User: The target is a DUF3168 domain-containing protein from Lactobacillaceae: MYSPNEEIYDFIFAQVKKKYPAFDHPPQKNETVTYPYVVIDDTQSIMTGYKDTTSLRTTLTLHVWGKVNQRKQVTRIVDDLRRLGMNGVRTNHYAWQGRPNEQEQQLLTDTSVPNTVLKHGYLTLVFDLK
The starting design is an 83-residue minibinder: GVVTLDISMVINLKTGQVDIDAKATGKLSPKALKRLLKLGMKVFKYRIKMELRRLEQDGKDKDDDKVIKIPGRIEIEVDEDDQ

Predicted structure:
Amino acid sequence: MYSPNEEIYDFIFAQVKKKYPAFDHPPQKNETVTYPYVVIDDTQSIMTGYKDTTSLRTTLTLHVWGKVNQRKQVTRIVDDLRRLGMNGVRTNHYAWQGRPNEQEQQLLTDTSVPNTVLKHGYLTLVFDLK
Amino acid sequence: GVVTLDISMVINLKTGQVDIDAKATGKLSPKALKRLLKLGMKVFKYRIKMELRRLEQDGKDKDDDKVIKIPGRIEIEVDEDDQ
Repeated sequence: MYSPNEEIYDFIFAQVKKKYPAFDHPPQKNETVTYPYVVIDDTQSIMTGYKDTTSLRTTLTLHVWGKVNQRKQVTRIVDDLRRLGMNGVRTNHYAWQGRPNEQEQQLLTDTSVPNTVLKHGYLTLVFDLK
Repeated sequence: GVVTLDISMVINLKTGQVDIDAKATGKLSPKALKRLLKLGMKVFKYRIKMELRRLEQDGKDKDDDKVIKIPGRIEIEVDEDDQ
């Protein structure tokens, strides 16, 4: 049996990696990063029901990181990536419908590390399994 | 205006105790504050995952790694309707 969530995650990760530096994990200390870059976080899923049907709804969270002077670049990347959730997606064994009205995005400034200011684009993509 | 959210976490792996402190500074309506805190916790969940994965990779048997401190500080521009 093939995992729907692994398939949509791998598909989205591959699409992001075509355009931008991308990681499926937060970069480690020994990894060189080029800003801006994208991290694809874990999936979260719920079962949804409508009338007498049940479907899987999977949310993927994407994090776009930029330097303090890259606010516009981070915003453009978030705007570009949210389009991945606008339409249908076909993975190897499953078909998915994007739910753009369920997606969230936000630009944040992160100052968690002393003397370091980063721009952080937060984006969710939402897909319903067909 | 600008609202700052500080979330810090201290995790004691030996006892399982978790202490979380959260502070929001700036002018926010109660509704906007609830929304900001919900977003902040989602972002901070990512930071927690990052730090725990790093600790597992670097040396999960070290005793001085039993207390984990995870700082978090974000700033967000809020609309006048949310103030």
How does it sit on the target?

Model: The structures and binding outcomes here are all computed predictions, not measurements. The binder's first helix lies across the target's sheet, with L39, V43 and Y46 against residues including target Y122, L108 and W65. Binder K42 forms a salt bridge with target E104, and binder K49 with target D41 and D42. The helix's far end reaches the target loop around P26 and Q28. The binder's third strand pairs with the target backbone at T109 and T111.

User: Is K49R/E75W predicted to reduce affinity for the target?

Model: Yes, it seems to decrease sharply. In the parent sequence, K49 pairs with target D41 and D42, and the backbone of E75 bonds to target T109. Arginine keeps the charge, but both new side chains are bulkier. The design cannot be placed reliably, so the cause is uncertain.

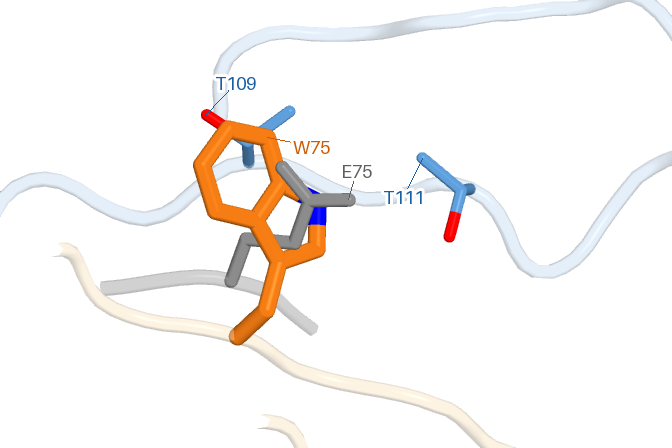
E75W near target T109 and T111, with the old side chain gray, the new one orange and target residues blue. Each close-up shows one of several predicted models, with close polar atoms joined by dashes; some don't hold up in repeat predictions, and the text doesn't count them.

User: What's the expected effect of K49I/E75A on binding?

Model: Negative. Isoleucine cannot form a salt bridge with target D41 or D42, whereas alanine could still make the backbone bond to target T109. That suggests the lost charge matters, though the model finds no dependable pose to check.

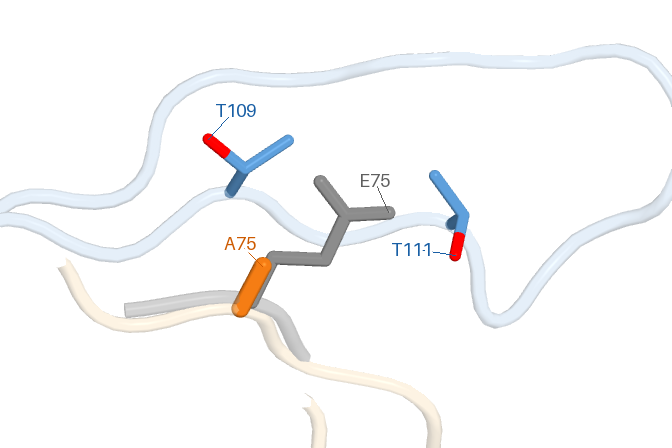
E75A beside target T109 and T111.

User: Classify the predicted effect of L39A/I74A: enhancing, neutral or detrimental?

Model: Strongly detrimental. Binder L39 rests against target Q106 and Y122, and binder I74 against target L108. Alanines probably leave this surface poorly covered, but the new binding mode is unresolved.

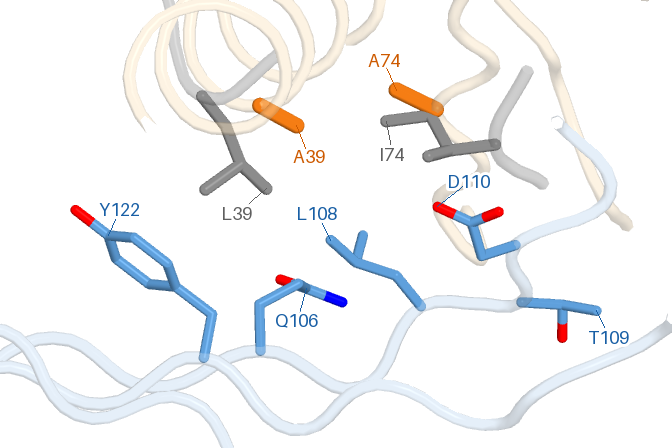
L39A/I74A laid onto the parent's pose, near target Q106, L108 and Y122.

User: True or false: V43I/R73F strengthens predicted binding.

Model: False; it gets weaker, and no convincing pose emerges. Binder V43 fits among target L108, H120 and Y122, where isoleucine might be crowded. Binder R73 hydrogen-bonds with target T111 and S112, and phenylalanine could keep only the bonds made through its backbone.

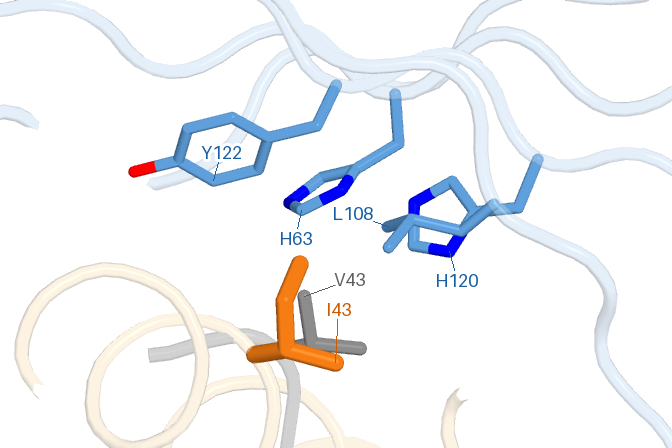
V43I among target H63, L108, H120 and Y122.

User: I need a binder at least as good as the parent sequence. Is R73Q/E75Y expected to clear that bar?

Model: No, it falls far short. Both substitutions are in the strand that pairs with target T109 and T111. Losing the arginine or adding a bulky ring may disturb that pairing, although the placement is too uncertain to tell.

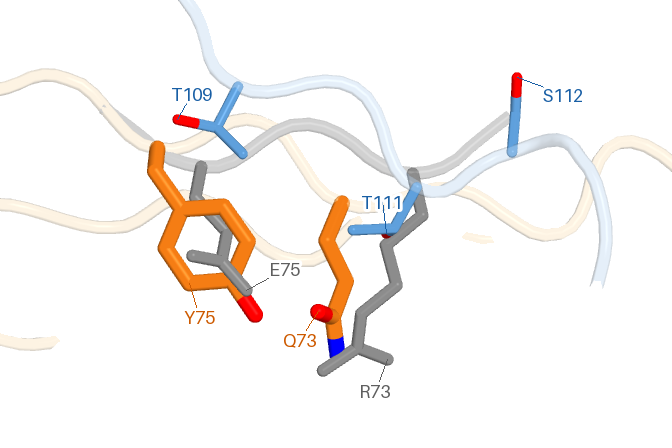
R73Q/E75Y alongside target T109, T111 and S112.

User: Would L28V/R53Y bind less well than the parent sequence in the model?

Model: No, it would bind better. Binder R53 only grazes target Q28, while Y53 lies against target H25, P26 and Q28. Aromatic rings pack well on proline, making this a plausible source of the gain, though L28V, in a binder loop off the interface, may contribute. Binder R54 also stops crowding the like charge of target K29. This design becomes the parent sequence.

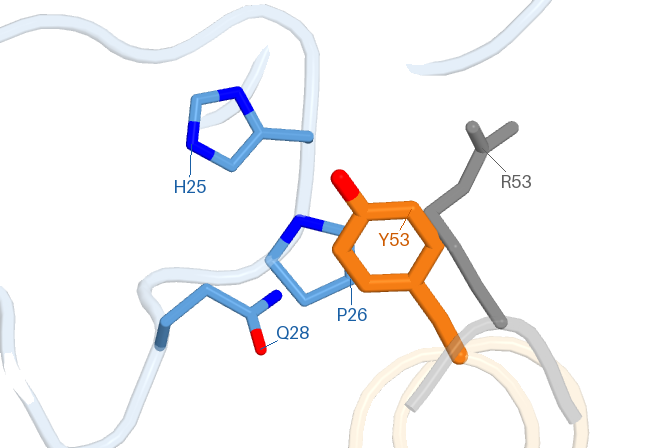
R53Y by target H25, P26 and Q28.

User: Does Y53E/P71S reduce predicted affinity?

Model: Yes, it seems to drop steeply. Of the tyrosine's target partners, E53 keeps only P26. Binder P71 rests on target S112, whereas S71, with a free backbone NH, hydrogen-bonds to T111 and S112. The pose shifts, and binder R73 pairs with target T109 instead of T111. The new bonds apparently cannot offset the lost ring and altered strand register.

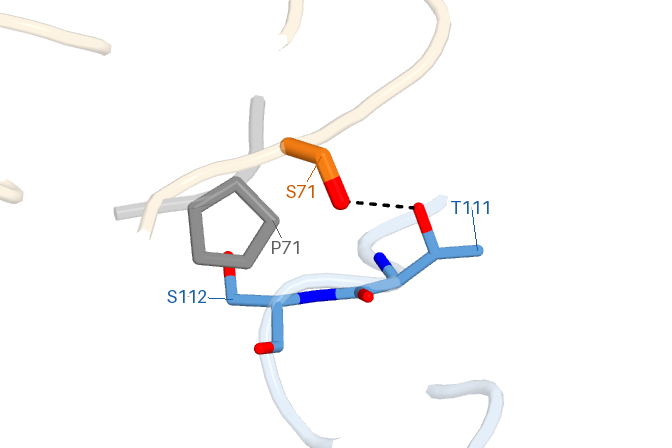
P71S near target T111 and S112, with the old binder laid onto the new pose.

User: What's the modelled effect of A22V/A24V on binding?

Model: Positive. These positions in the binder's second strand have no lasting target contact before or after, yet binder Y46 gains packing on target P26, and I74 on target L108. Valine favors strands, so it may steady the fold behind the interface. Both substitutions join the parent sequence.

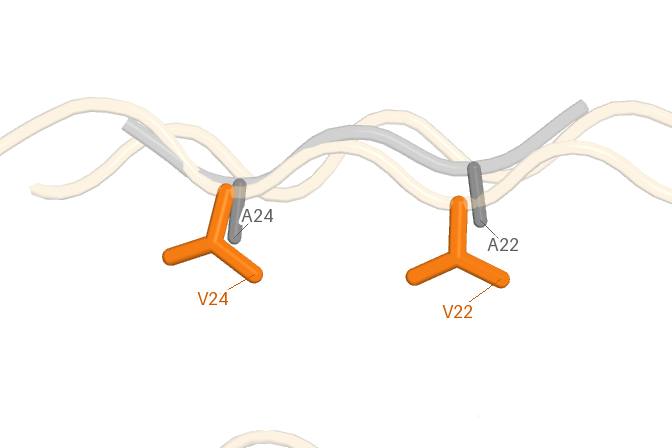
A22V/A24V, with no target residue close enough to be drawn.

User: Is I48V/G72L predicted to be enhancing, neutral or detrimental?

Model: Neutral. Helix position 48 stays off the interface. Binder G72 brushes target S112, and leucine merely brushes D110 as well. Binder I74 gains contact with target D110 while V43 and Y46 lose some packing. The parent sequence stays.

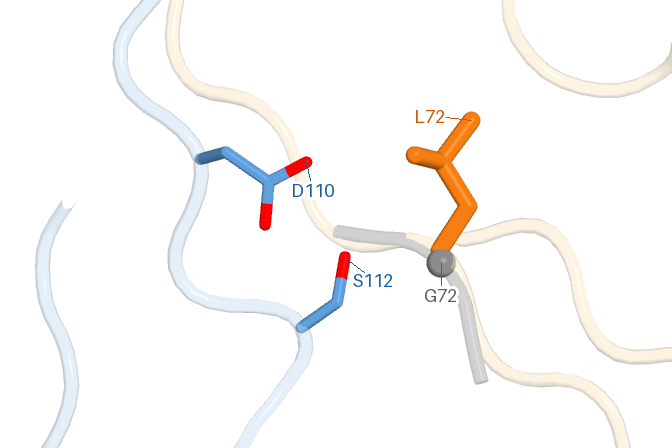
G72L near target D110 and S112.

User: True or false: M50Q/Q57D/D61L strengthens computed binding.

Model: True, it improves. Binder Q50 rests on target P26 as methionine does. Binder D57 keeps the glutamine's contact with target Q28, adds K29 and hydrogen-bonds to its backbone, plausibly a good spot for an acid. Loop position 61 stays clear of the target. No substitution can be credited alone, and all three enter the parent sequence.

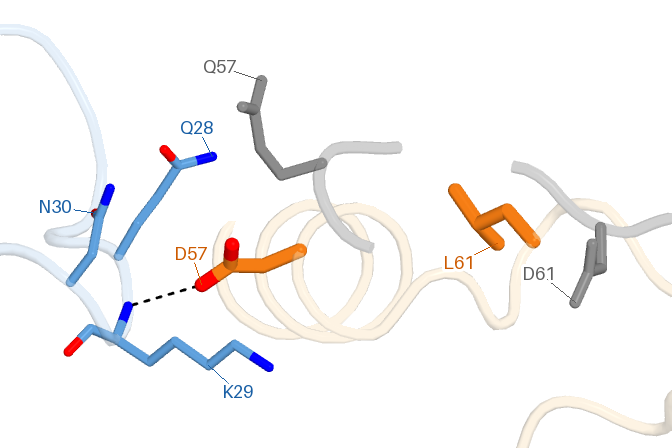
Q57D/D61L, with target Q28, K29 and N30.

User: Is V10K/G72L expected to be at least as good as the parent sequence?

Model: Yes, it matches it, without replacing it. Position 10, in the binder's first strand, is away from the target, and L72 again only skims target D110 and S112. Binder I74 picks up target D110 while R47 leaves target S112, perhaps an even trade.

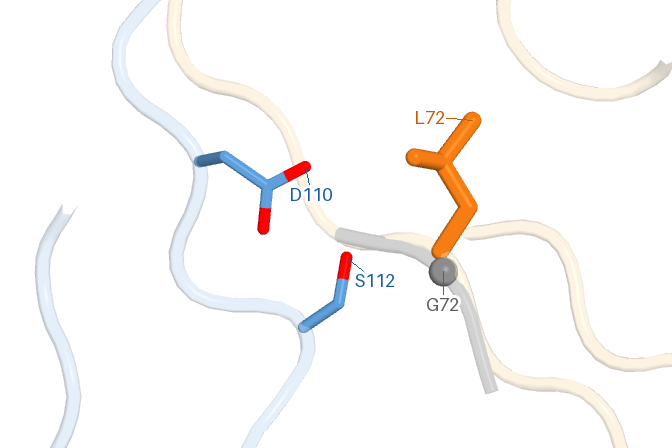
G72L beside target D110 and S112.

User: Would R47V/Y53W be predicted to bind less well than the parent sequence?

Model: Yes, much less well. Binder R47 reaches target S112, but the shorter valine does not. W53 sits on target Q28, giving up the tyrosine's contacts with H25 and P26, and binder K49 and D57 also lose packing on that loop. The larger ring may fit poorly, though R47V could share the blame.

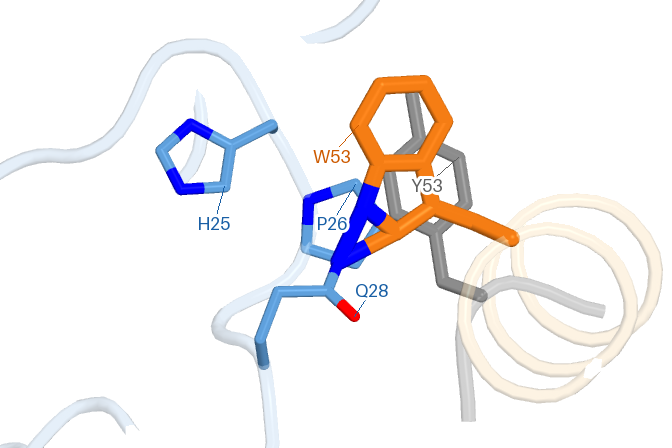
Y53W near target H25, P26 and Q28.

User: Does L39H/K42E/R73K reduce modelled affinity?

Model: Yes, it seems to fall greatly. Binder E42 loses the lysine's salt bridge and puts a negative charge near target E104. H39 still touches target Q106 and Y122 but is more polar than leucine, and binder V43 slips off target L108 and Y122. K73 keeps the backbone bonds to target T111 and S112, so I suspect the helix substitutions more.

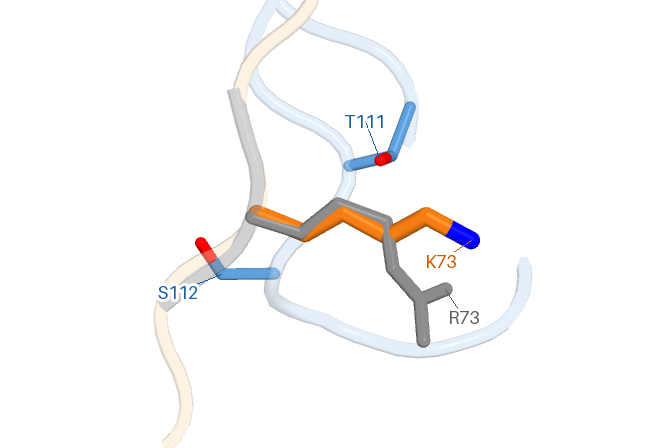
R73K beside target T111 and S112.

User: How is D57Q/G72L expected to affect binding?

Model: Neutral. Binder Q57 keeps target Q28 but loses the aspartate's contacts with K29, while L72 remains peripheral, near target D110 and S112. The bond to the K29 backbone thus looks dispensable. The parent sequence is kept.

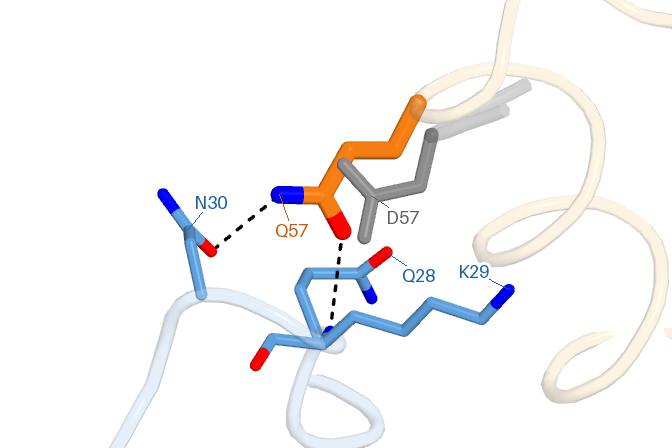
D57Q by target Q28, K29 and N30.

User: How would you classify the predicted effect of F44L/D57Q?

Model: Severely detrimental. Q57 again loses target K29, which the previous design tolerates, so suspicion falls on F44L. Neither residue at helix position 44 holds a target contact, but neighboring V43 comes off target L108 and Y122. The phenylalanine may support the helix from within the binder.

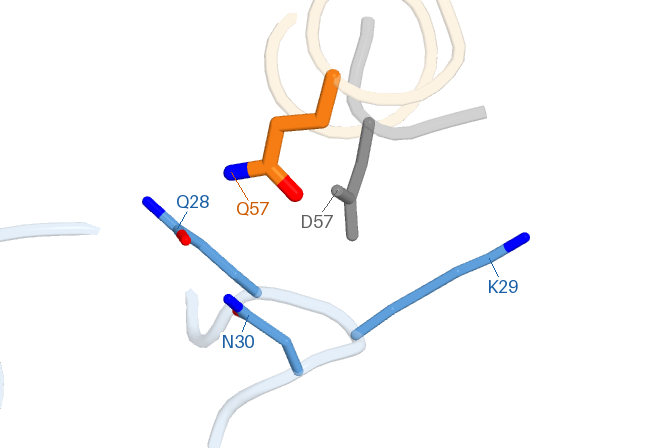
D57Q near target Q28, K29 and N30.

User: True or false: K42R/D58L/E75S strengthens predicted binding.

Model: False; it is essentially unchanged, and the parent sequence stands. Binder R42 keeps the salt bridge to target E104 and adds a hydrogen bond to Y122. L58 gives up the aspartate's salt bridge with target K29. S75 preserves the bond to target T109, which needs only backbone. Gains and losses may cancel, or each may be small.

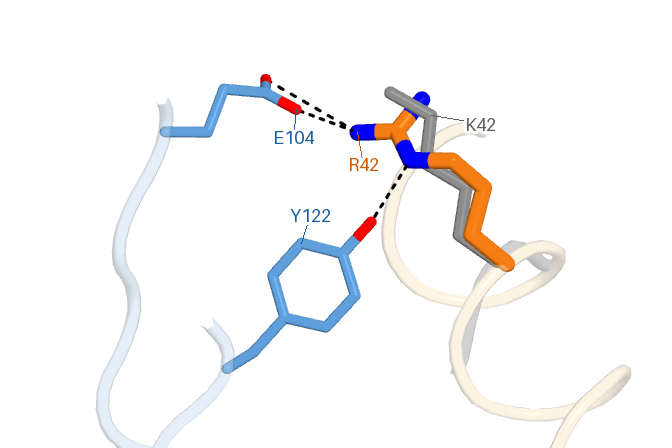
K42R with target E104 and Y122.

User: Does K42R/D57Q at least equal the parent sequence in the predictions?

Model: Yes, it matches it, but is not carried forward. R42 again holds target E104 and bonds to Y122, while Q57 keeps target Q28 and releases K29. Either basic residue seems to serve at binder position 42.

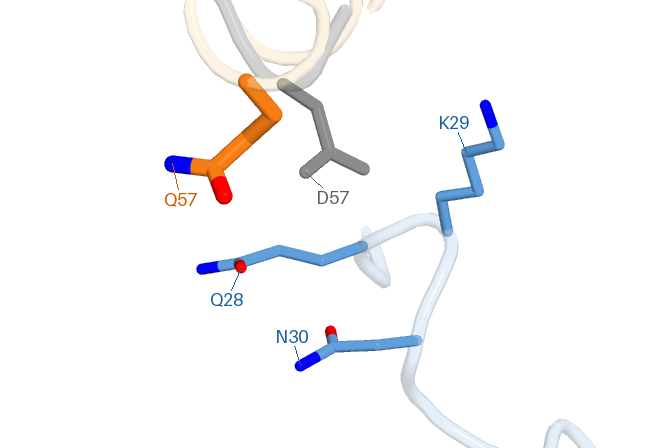
D57Q alongside target Q28, K29 and N30.

User: Which design is best overall?

Model: The one carrying A22V/A24V/L28V/M50Q/R53Y/Q57D/D61L. It is predicted to bind far better than the start, with a confidently modelled interface.
Its sequence is: GVVTLDISMVINLKTGQVDIDVKVTGKVSPKALKRLLKLGMKVFKYRIKQELYRLEDDGKLKDDDKVIKIPGRIEIEVDEDDQ

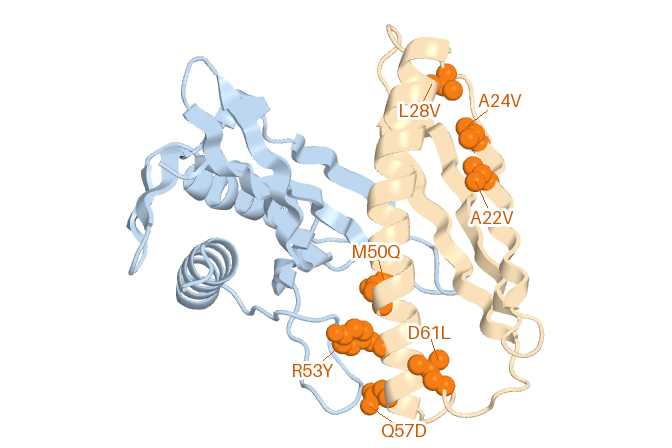
The final complex, with the target pale blue, the binder pale orange and side chains that differ from the start as orange spheres.

User: What does this target want from a binder?

Model: The predictions favor a helix and a strand working together, though the substitutions come in groups, so individual roles are inferred. Binder L39, V43, I74 and I76 supply aliphatic packing over target Q106, L108 and Y122. Binder Y46 covers target P26, V39, H63 and W65, and tyrosine at 53 suits target H25 and P26. Lysine or arginine at binder 42 meets target E104, and binder K49 meets target D41 and D42.

Binder R73 and E75 pair with target T111 and T109 through their backbones, and serine is tolerated at 75. Binder positions 57, 58 and 72 look permissive. Behind the interface, the predictions favor valines at 22 and 24 and phenylalanine at 44.

They disfavor designs that shrink binder 39 and 74, make 42 acidic, replace K49, put glutamate or tryptophan at 53, place aromatics at 73 or 75, or shift the strand's register.